# Designing a minibinder for an Aquimarina DUF6252 protein

The target is a DUF6252 family protein from Aquimarina.

Target sequence: MKKFLLLFVIVSVLSSCSKDDDSSAISFGRATLKIGSVEKVFTQANSFNNGVLTLGNTEEEIAGLFFPIPTTFPITYDMDTEDIITGHYIIGGKRYNATNGILGIGKMGSLTITITAYSNSKISGTFEFIAISDDGEEIHVQQGVFDEIPDLDSIID

Starting binder sequence: DSDAELIIKRFKEAKDTLQDLEKKAKKKMKKVKKLSEKEKKAIEKFLRFAKDPSNRLERMIKKLKKR

Backbone model:
């Protein structure tokens, strides 16, 4: 019986659990994007189950992506992708959505997502989209970049 | 924990976005008096897509609330 290996694993887990009382145990990643010439920085970036990316900075701006779980890297999803992808931006309480939809039903704007890597339970990639509000206003998100965003599904469970 | 609360807020917004897209798809389906079989299958696929991520986000929110 390997009691010292079990003790080592338990000590490592307890150290992580002790840091759960410290906010740094649930860590954020960082992502950036541009709207026009303005760079936006999102310091509250998380991933979930390697298919959801959420980006926050203050309570006023939120962005996010939904995409299929990648099986190869790099992989690019776009408006011609068979599986559904979405992107969104929320500012001033107004929601803008982009999706490749299917056969024109639910299709909105444009969206390209490239996942460049997944390693050490962290995801990296790029994106761009044109998202549309209910009243037809567009927001053009360019040069989206996220690097080593923690995948919370592998950490919390 | 303040970081967990921020993550919960972000996941709730992501869930609300999926619910908004689902509502739009259902509304468009109700307005079309005649749908081809290809269109019906496409709407069903979209609705299944939106449901699975939303359910997983809801479960994660519950885990974060338990601390």
């Amino acid at each position: 019986m390997k009691k010292f290996l079990l003790l080592f694993v338990i000590v490592s887990v307890l150290s992580s659990c002790s840091k759960d009382d410290d906010s740094s145990a649930i860590s954020f990643g960082r992502a950036t994007l541009k709207i026009g010439s303005v760079e936006k920085v999102f310091t509250q970036a998380n991933s979930f189950n390697n298919g959801v990316l959420t980006l926050g900075n203050t309570e006023e701006e939120i962005a996010g992506l939904f995409f299929p779980i990648p099986t190869t890297f790099p992989i690019t999803y776009d408006m011609d992708t068979e599986d559904i992808i979405t992107g969104h931006y929320i500012i001033g309480g107004k929601r803008y959505n982009a999706t490749n939809g299917i056969l024109g039903i639910g299709k909105m704007g444009s969206l390209t997502i490239t996942i460049t890597a997944y390693s050490n339970s962290k995801i990296s990639g790029t994106f761009e989209f044109i998202a549309i509000s209910d009243d037809g206003e567009e927001i053009h998100v360019q040069q989206g970049v996220f690097d080593e965003i923690p995948d919370l599904d592998s950490i919390i469970d | 924990d303040s970081d967990a609360e921020l993550i919960i807020k972000r996941f709730k917004e992501a869930k609300d976005t999926l619910q908004d897209l689902e509502k739009k798809a259902k509304k468009k389906m109700k307005k079309v008096k005649k749908l081809s079989e290809k269109e019906k299958k496409a709407i069903e696929k979209f609705l299944r897509f939106a449901k699975d991520p939303s359910n997983r986000l809801e479960r994660m929110i519950k885990k974060l609330k338990k601390r």

All structures and binding effects described here are computed by a model, not measured.

## The flank of helix 2 and the face of helix 1

Problem: If we swap in E39I, is the binder predicted to hold onto the target any differently?

Solution: Yes, its predicted hold weakens, so the starting design remains the running best. Binder E39, on helix 2, only grazes target L103, and with isoleucine there the complex cannot be placed reliably. So marginal a contact does not explain the loss.

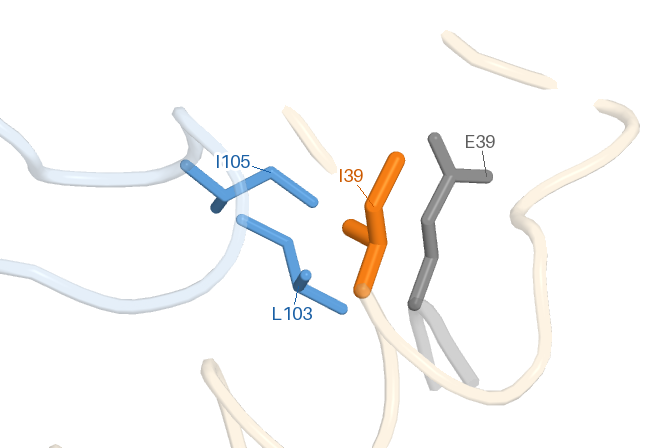
E39I, laid onto the earlier pose near target L103 and I105, with the old side chain gray, the new one orange and target residues blue. The close-ups each come from a single predicted structure, whose polar contacts are dashed; some don't hold up in repeat predictions, and the text doesn't count them.

Problem: What is the predicted binding consequence of K9M, T17N and L57A together?

Solution: Predicted binding is essentially unaltered, and the candidate is set aside. On helix 1, binder position 9 has no lasting partner before or after. Binder N17 lies against target H88 as threonine did, but hydrogen-bonds to target N97 instead of R95. On helix 2, L57A gives up packing against target F48 and F66, while binder F11 picks up F48. Gains and losses may cancel.

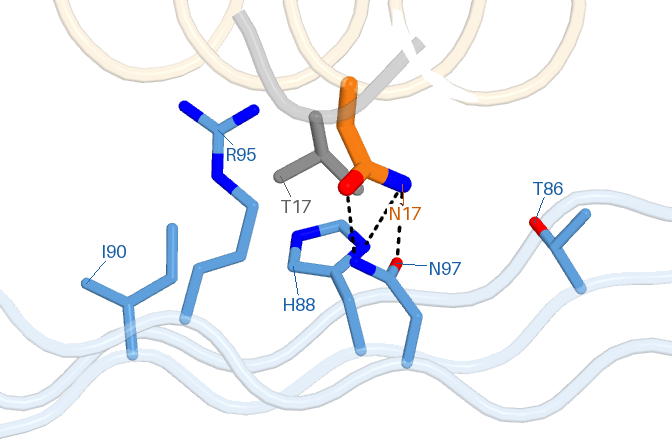
T17N among target T86, H88, I90, R95 and N97.

Problem: Following R10L, how does the binder compare with the running best in predicted binding?

Solution: It is predicted to bind comparably, and R10 stays. This helix 1 arginine rests on target Q44, G56 and I62, and leucine keeps the latter two. At this stage, the carbon portion of the side chain seems to matter more than its charge.

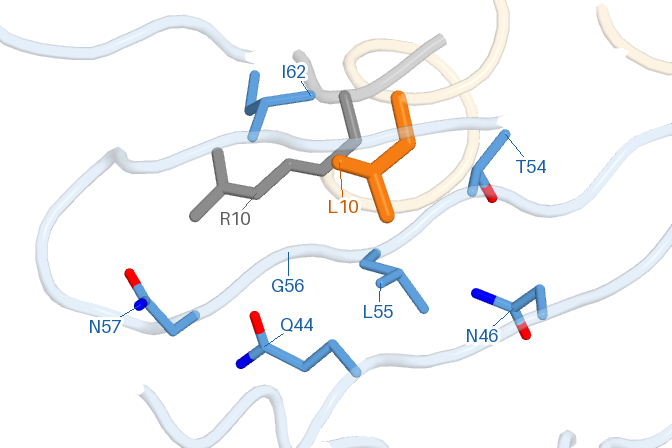
R10L beside target Q44, G56 and I62.

## Around target F66 and T86

Problem: Does swapping in P53L alter the binder's predicted hold on the target?

Solution: Yes, it is predicted to hold on better, and this candidate becomes the running best. Binder P53, in helix 2, sits on target F66, whereas leucine reaches target F48 and V52. Binder F11 also gains F48, and binder T17 meets F66 as L57 leaves it. Leucine probably fills this hydrophobic patch more fully, and it supplies the helical backbone hydrogen bond that proline cannot donate.

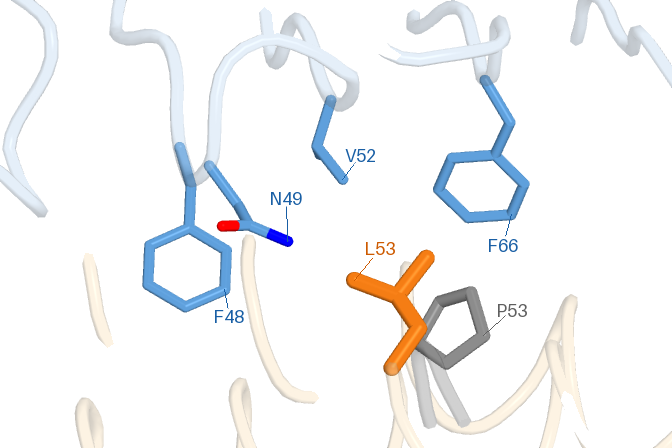
P53L with target F48, N49, V52 and F66.

Problem: What does L21R mean for predicted binding?

Solution: Predicted binding is reduced, and the change is dropped. Binder L21, on helix 1, lies against target T86, but the arginine candidate has no dependable pose. A plausible reason is the cost of pulling a charged group out of water into a partly buried site.

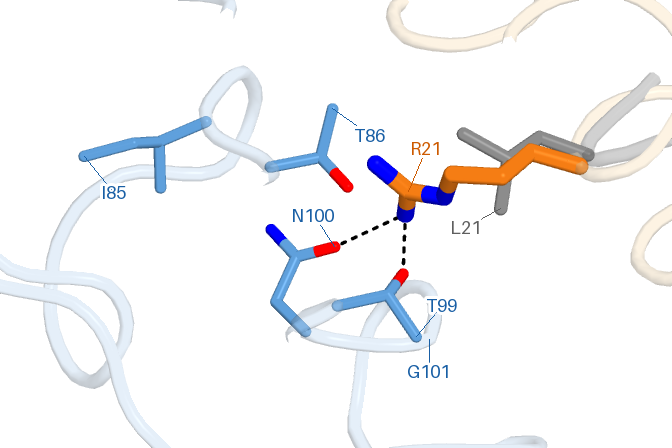
L21R near target I85, T86 and T99.

Problem: With L21F, how does predicted binding compare with that of the running best?

Solution: The candidate is predicted to bind better and takes over as the running best. Phenylalanine keeps leucine's contact with target T86 and extends to target N97, T99 and L103. A broad, uncharged ring appears to cover this surface well. Farther away, binder K9 and R10 form salt bridges with target E60, while binder K38 and A42 leave L103.

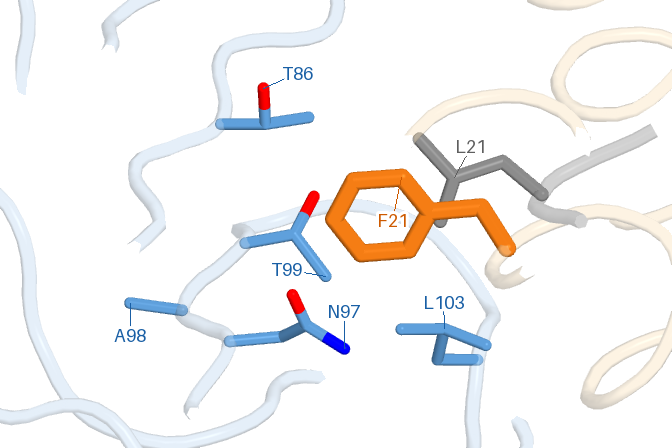
L21F against target T86, N97, T99 and L103.

## Target R95 and the ends of the helices

Problem: If we swap in D16Q, is the binder expected to grip the target any differently?

Solution: Yes, the predicted grip improves, and Q16 joins the running best. Binder D16, on helix 1, hardly reaches target R95, whereas the longer glutamine lies against it. Binder E13 also regains a contact with target I90. Although aspartate has the complementary charge, reach seems to count for more here.

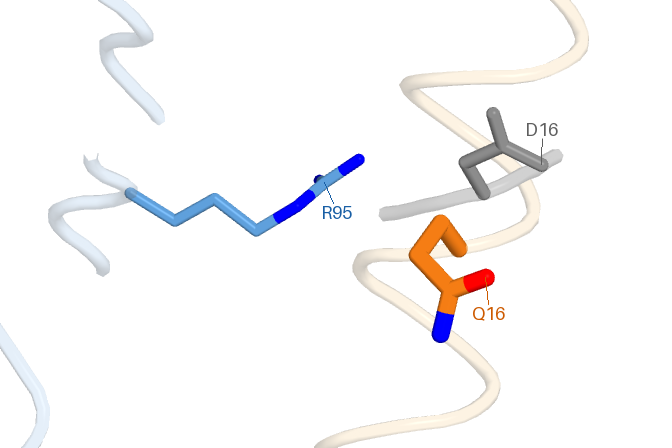
D16Q beside target R95.

Problem: What is the predicted binding consequence of L64I?

Solution: Predicted binding is greatly reduced, so L64 is retained. Near the end of helix 2, this leucine packs against target I156, while isoleucine only brushes target I26 and I156. Binder F49 also loses target I84, and binder L53 trades target F66 for F48. The two side chains are isomers, so shape is the likely cause: isoleucine branches closer to the backbone and may reach less well.

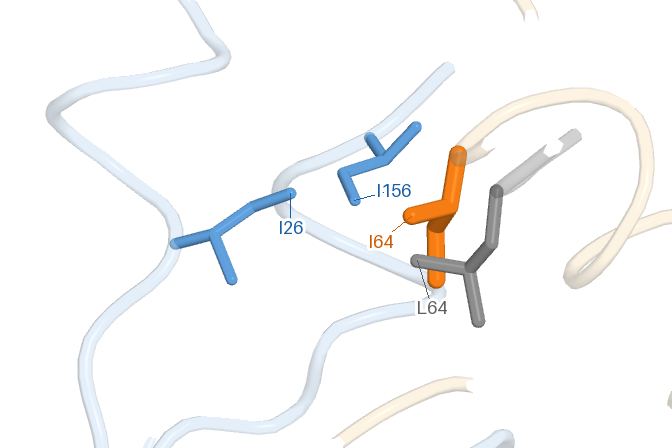
L64I near target I26 and I156.

Problem: Following E13S, how does the binder compare with the running best in modelled binding?

Solution: It is predicted to bind far worse, and E13 stays. This helix 1 glutamate packs against target I90 and forms a salt bridge with target R95. Serine hydrogen-bonds to target H88 and R95 and keeps a backbone hydrogen bond to R95, but loses both the packing and the charge pairing. Its small hydroxyl group apparently cannot replace them.

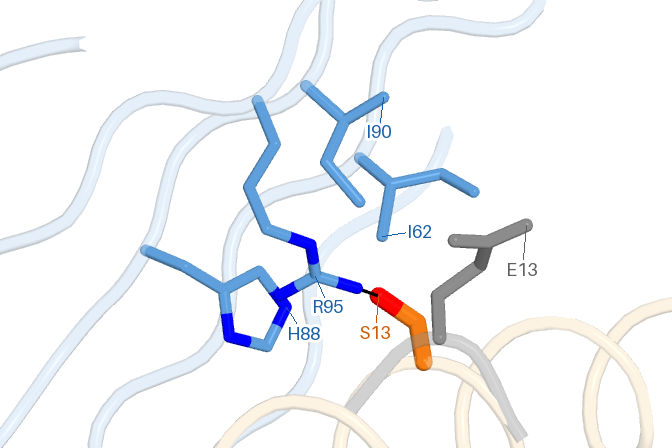
E13S among target I62, H88, I90 and R95.

Problem: Does swapping in A4Y alter the predicted hold on the target?

Solution: Yes, the predicted hold weakens sharply, and the candidate is discarded. Binder A4, early in helix 1, scarcely meets target I26, and tyrosine does pack against it. However, binder K63 and R67 lose hydrogen bonds to the backbone of target D157 and S24 respectively, and R67 leaves target I156. The bulky ring may disturb the seating of the binder's far end, costing more than it adds.

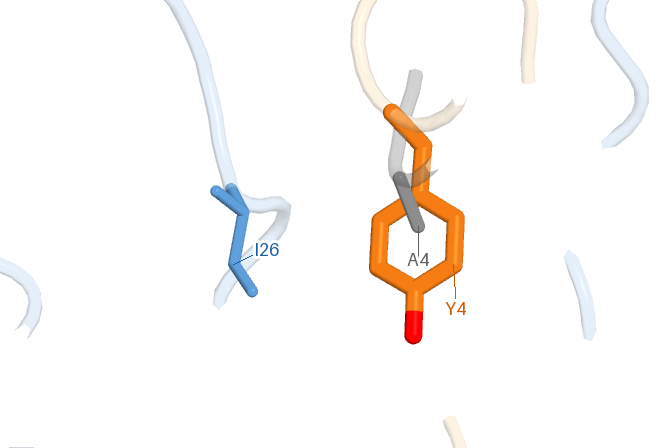
A4Y beside target I26, with the old binder laid onto the new pose.

## The target's strands and their borders

Problem: What does A14N mean for predicted binding?

Solution: Predicted binding is enhanced, making this the running best. Binder A14, midway along helix 1, touches target F66. Asparagine preserves that contact and adds hydrogen bonds to target T54 and H88, although binder F11 leaves T54. A compact amide likely suits this spot because it can satisfy polar groups that alanine's methyl cannot.

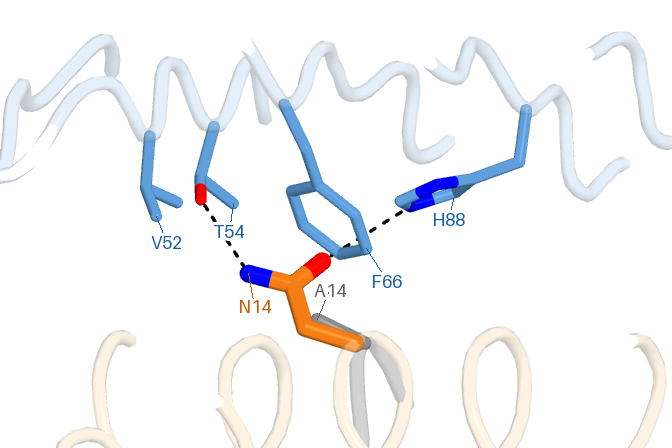
A14N with target V52, T54, F66 and H88.

Problem: Following A4W, I7K and R10A, how does predicted binding compare with that of the running best?

Solution: The candidate is predicted to bind far worse, and none of these helix 1 changes is kept. Binder W4 packs against target I26 and F28. Binder K7 hydrogen-bonds to target N46 but loses isoleucine's contacts with target I26 and L152. Binder A10 gives up arginine's hydrogen bond to target Q44 and only skims the strands. The pose shifts, and binder N14 loses its bond to target T54. Bulk at position 4 echoes A4Y, but any of these changes could contribute.

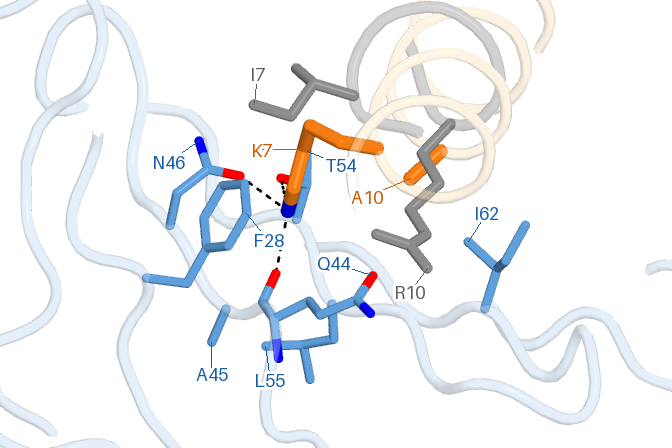
I7K and R10A near target F28, Q44, N46, T54 and I62.

Problem: If we swap in K63L, is the binder predicted to hold on any differently?

Solution: Yes, it loses much of its predicted hold, so K63 remains. This helix 2 lysine lies along target I156 and D157, whereas leucine keeps only I156. Binder D20 also loses a salt bridge with target R95. Lysine probably fits because it offers a carbon chain to the isoleucine and a positive tip near the aspartate.

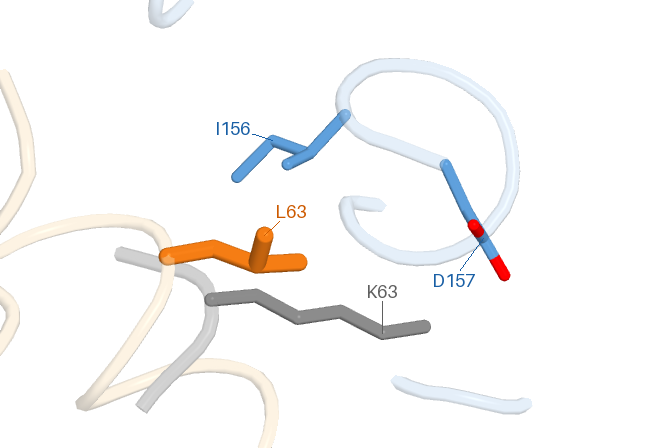
K63L beside target I156 and D157.

Problem: What is the predicted binding consequence of F21K?

Solution: Predicted binding drops steeply, and F21 is retained. In the running best, this binder ring rests on target T99 and M108, but with lysine no trustworthy pose emerges. Together with L21R, this suggests that the site favors a hydrophobic side chain over a long, positive one.

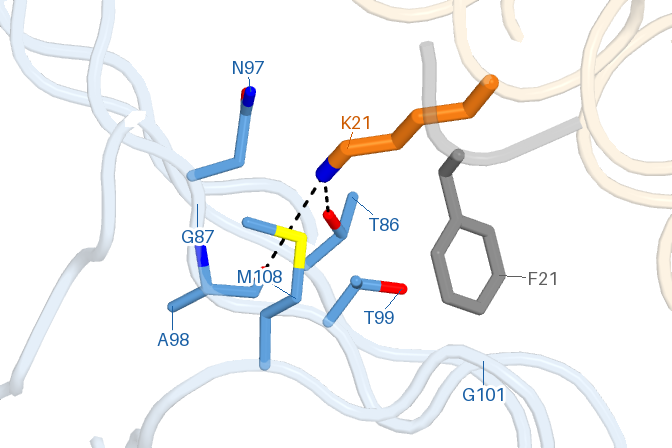
F21K near target T86, N97, T99 and M108.

Problem: Following D3K, R10Q and K45R, how does the binder compare with the running best in predicted binding?

Solution: It is predicted to bind better, and all these changes carry forward. On helix 1, binder K3 keeps aspartate's contacts with target I26 and F28 and adds a hydrogen bond to the I26 backbone. Binder Q10 hydrogen-bonds to target N46 instead of Q44, still lying on target T54 and I62. On helix 2, binder R45 packs against target I84, where lysine only grazed target D83 and I102. Each is a plausible contributor, but none is tested alone.

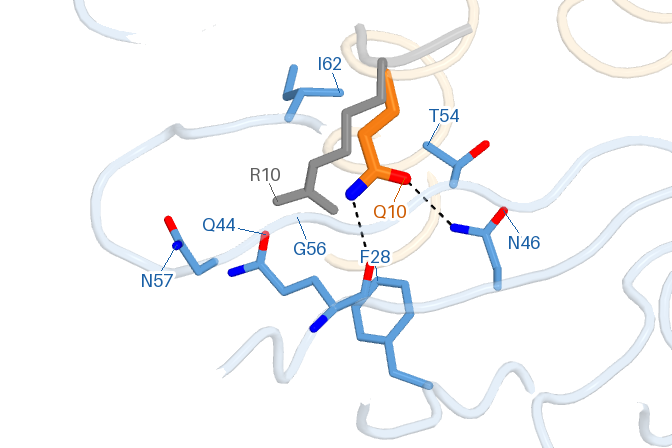
R10Q among target Q44, N46, T54 and I62.

## The central face and the loop at target G104

Problem: If we swap in F11R, T17F and R56N, does the predicted hold differ?

Solution: Yes, the predicted hold is far weaker, and the candidate is set aside. In the running best, binder F11 packs against target F48 and L152, binder T17 hydrogen-bonds to target H88 and R95, and binder R56 contacts target F48 and N49. The candidate cannot be positioned with confidence. It puts charge at a hydrophobic site, replaces a hydroxyl with a bulky ring and shortens a long side chain, and any of these could be responsible.

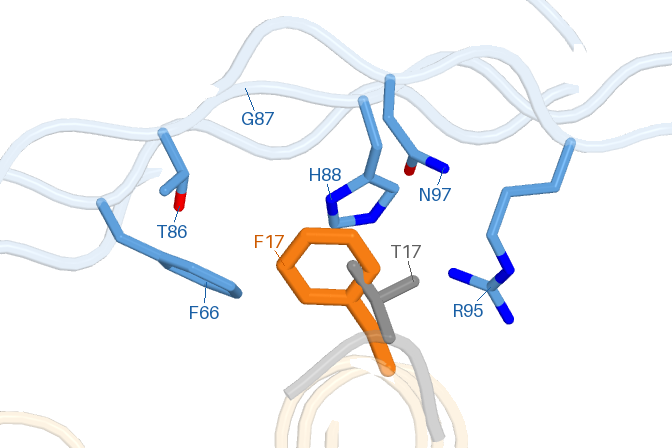
T17F near target F66, H88, R95 and N97.

Problem: What does K28R mean for predicted binding?

Solution: Predicted binding is about the same, and the running best stands. Binder K28, late in helix 1, touches target G104 and hydrogen-bonds to its backbone. Arginine moves that bond to the backbone of target L103 and packs against both residues. Either long, positive side chain seems able to serve here.

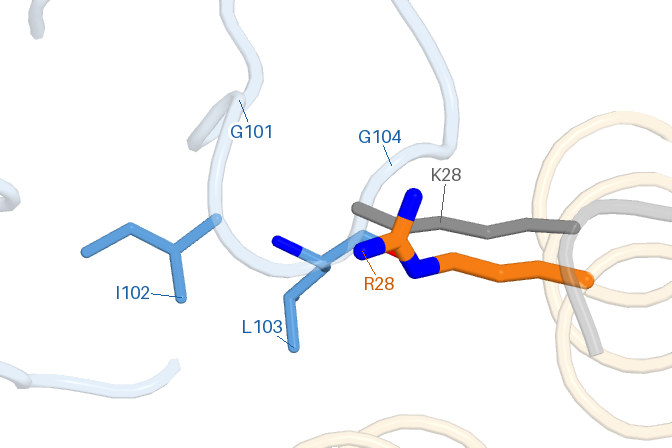
K28R beside target L103 and G104.

Problem: Following D1N, L6I, A25G and K28R, how does predicted binding compare with that of the running best?

Solution: The candidate is predicted to bind better and becomes the running best. Binder N1, at the chain's start, has no stable partner, and binder I6 keeps leucine's contacts with target F28 and Q44. Binder G25 grazes target I105 instead of L103, and R28 bonds to the L103 backbone as it did alone. Binder F21 and F46 gain I105, and binder I43 moves from target I102 to L103. Removing the methyl at position 25 may let this part of the target settle closer. K28R alone made little difference, so the gain presumably needs at least one other change.

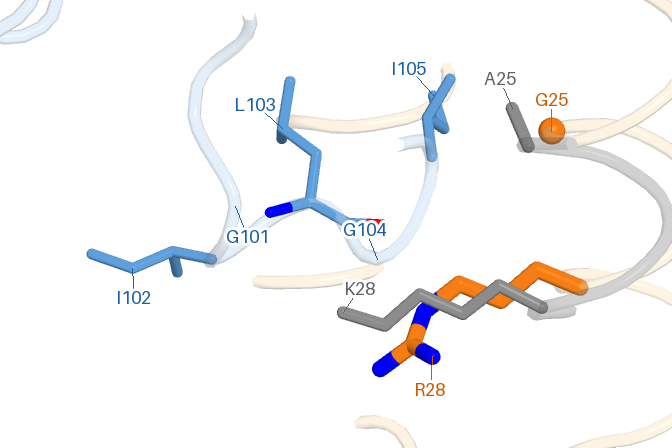
K28R and A25G alongside target I102, L103, G104 and I105.

Problem: Does swapping in K9Q, F49Y, L57R and L64A alter the predicted hold?

Solution: Yes, the predicted hold is much weaker, and these changes are dropped. Beforehand, binder K9 forms a salt bridge with target E60. On helix 2, F49 packs against target F66, F67 and I84, L57 against target F48, and L64 against target I156. Afterwards, no reliable pose is found. Lost charge pairing, added polarity at hydrophobic sites and a shorter side chain at position 64 may all contribute.

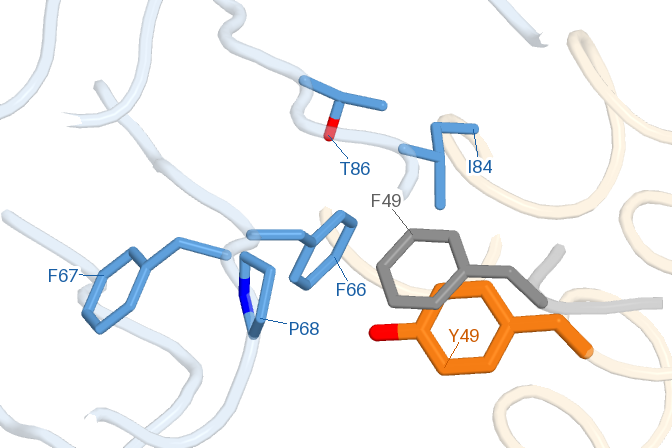
F49Y near target F66, F67, P68, I84 and T86.

## What the target favors

The best design overall carries D1N, D3K, L6I, R10Q, A14N, D16Q, L21F, A25G, K28R, K45R and P53L. It is predicted to bind far better than the starting design, with a confidently modelled interface.

Final binder sequence: NSKAEIIIKQFKENKQTLQDFEKKGKKRMKKVKKLSEKEKKAIERFLRFAKDLSNRLERMIKKLKKR

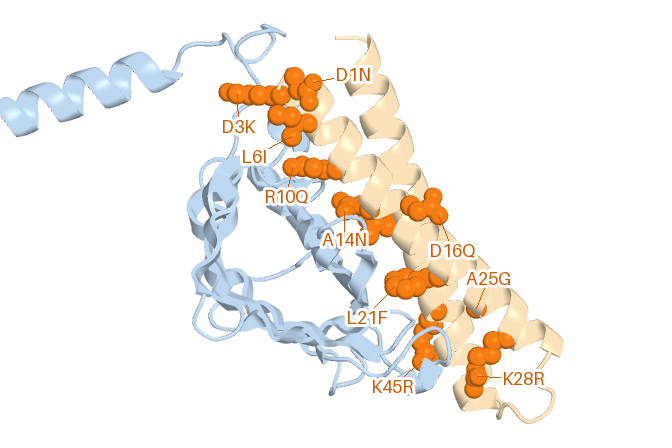
The final complex, with the target pale blue, the binder pale orange and side chains that differ from the start as orange spheres.

The predictions favor hydrophobic coverage of target F48, V52, F66, L152 and I156, supplied by binder F11, L18, F49, L53, L57, M60 and L64. Single changes support leucine at binder positions 53 and 64, and an aromatic ring at 21, facing target T86, T99 and I105.

Alongside that packing, they favor polar side chains that reach their partners: binder N14 and T17 for target H88, E13 and Q16 for target R95, and K63 for target D157. Binder position 10 tolerates arginine, leucine or glutamine, and position 28 accepts lysine or arginine.

The predictions disfavor positive charge at binder position 21, bulky rings at 4, serine at 13, leucine at 63, and isoleucine at 39 or 64. An added contact can come at the cost of others, so each change is best judged across the whole modelled interface.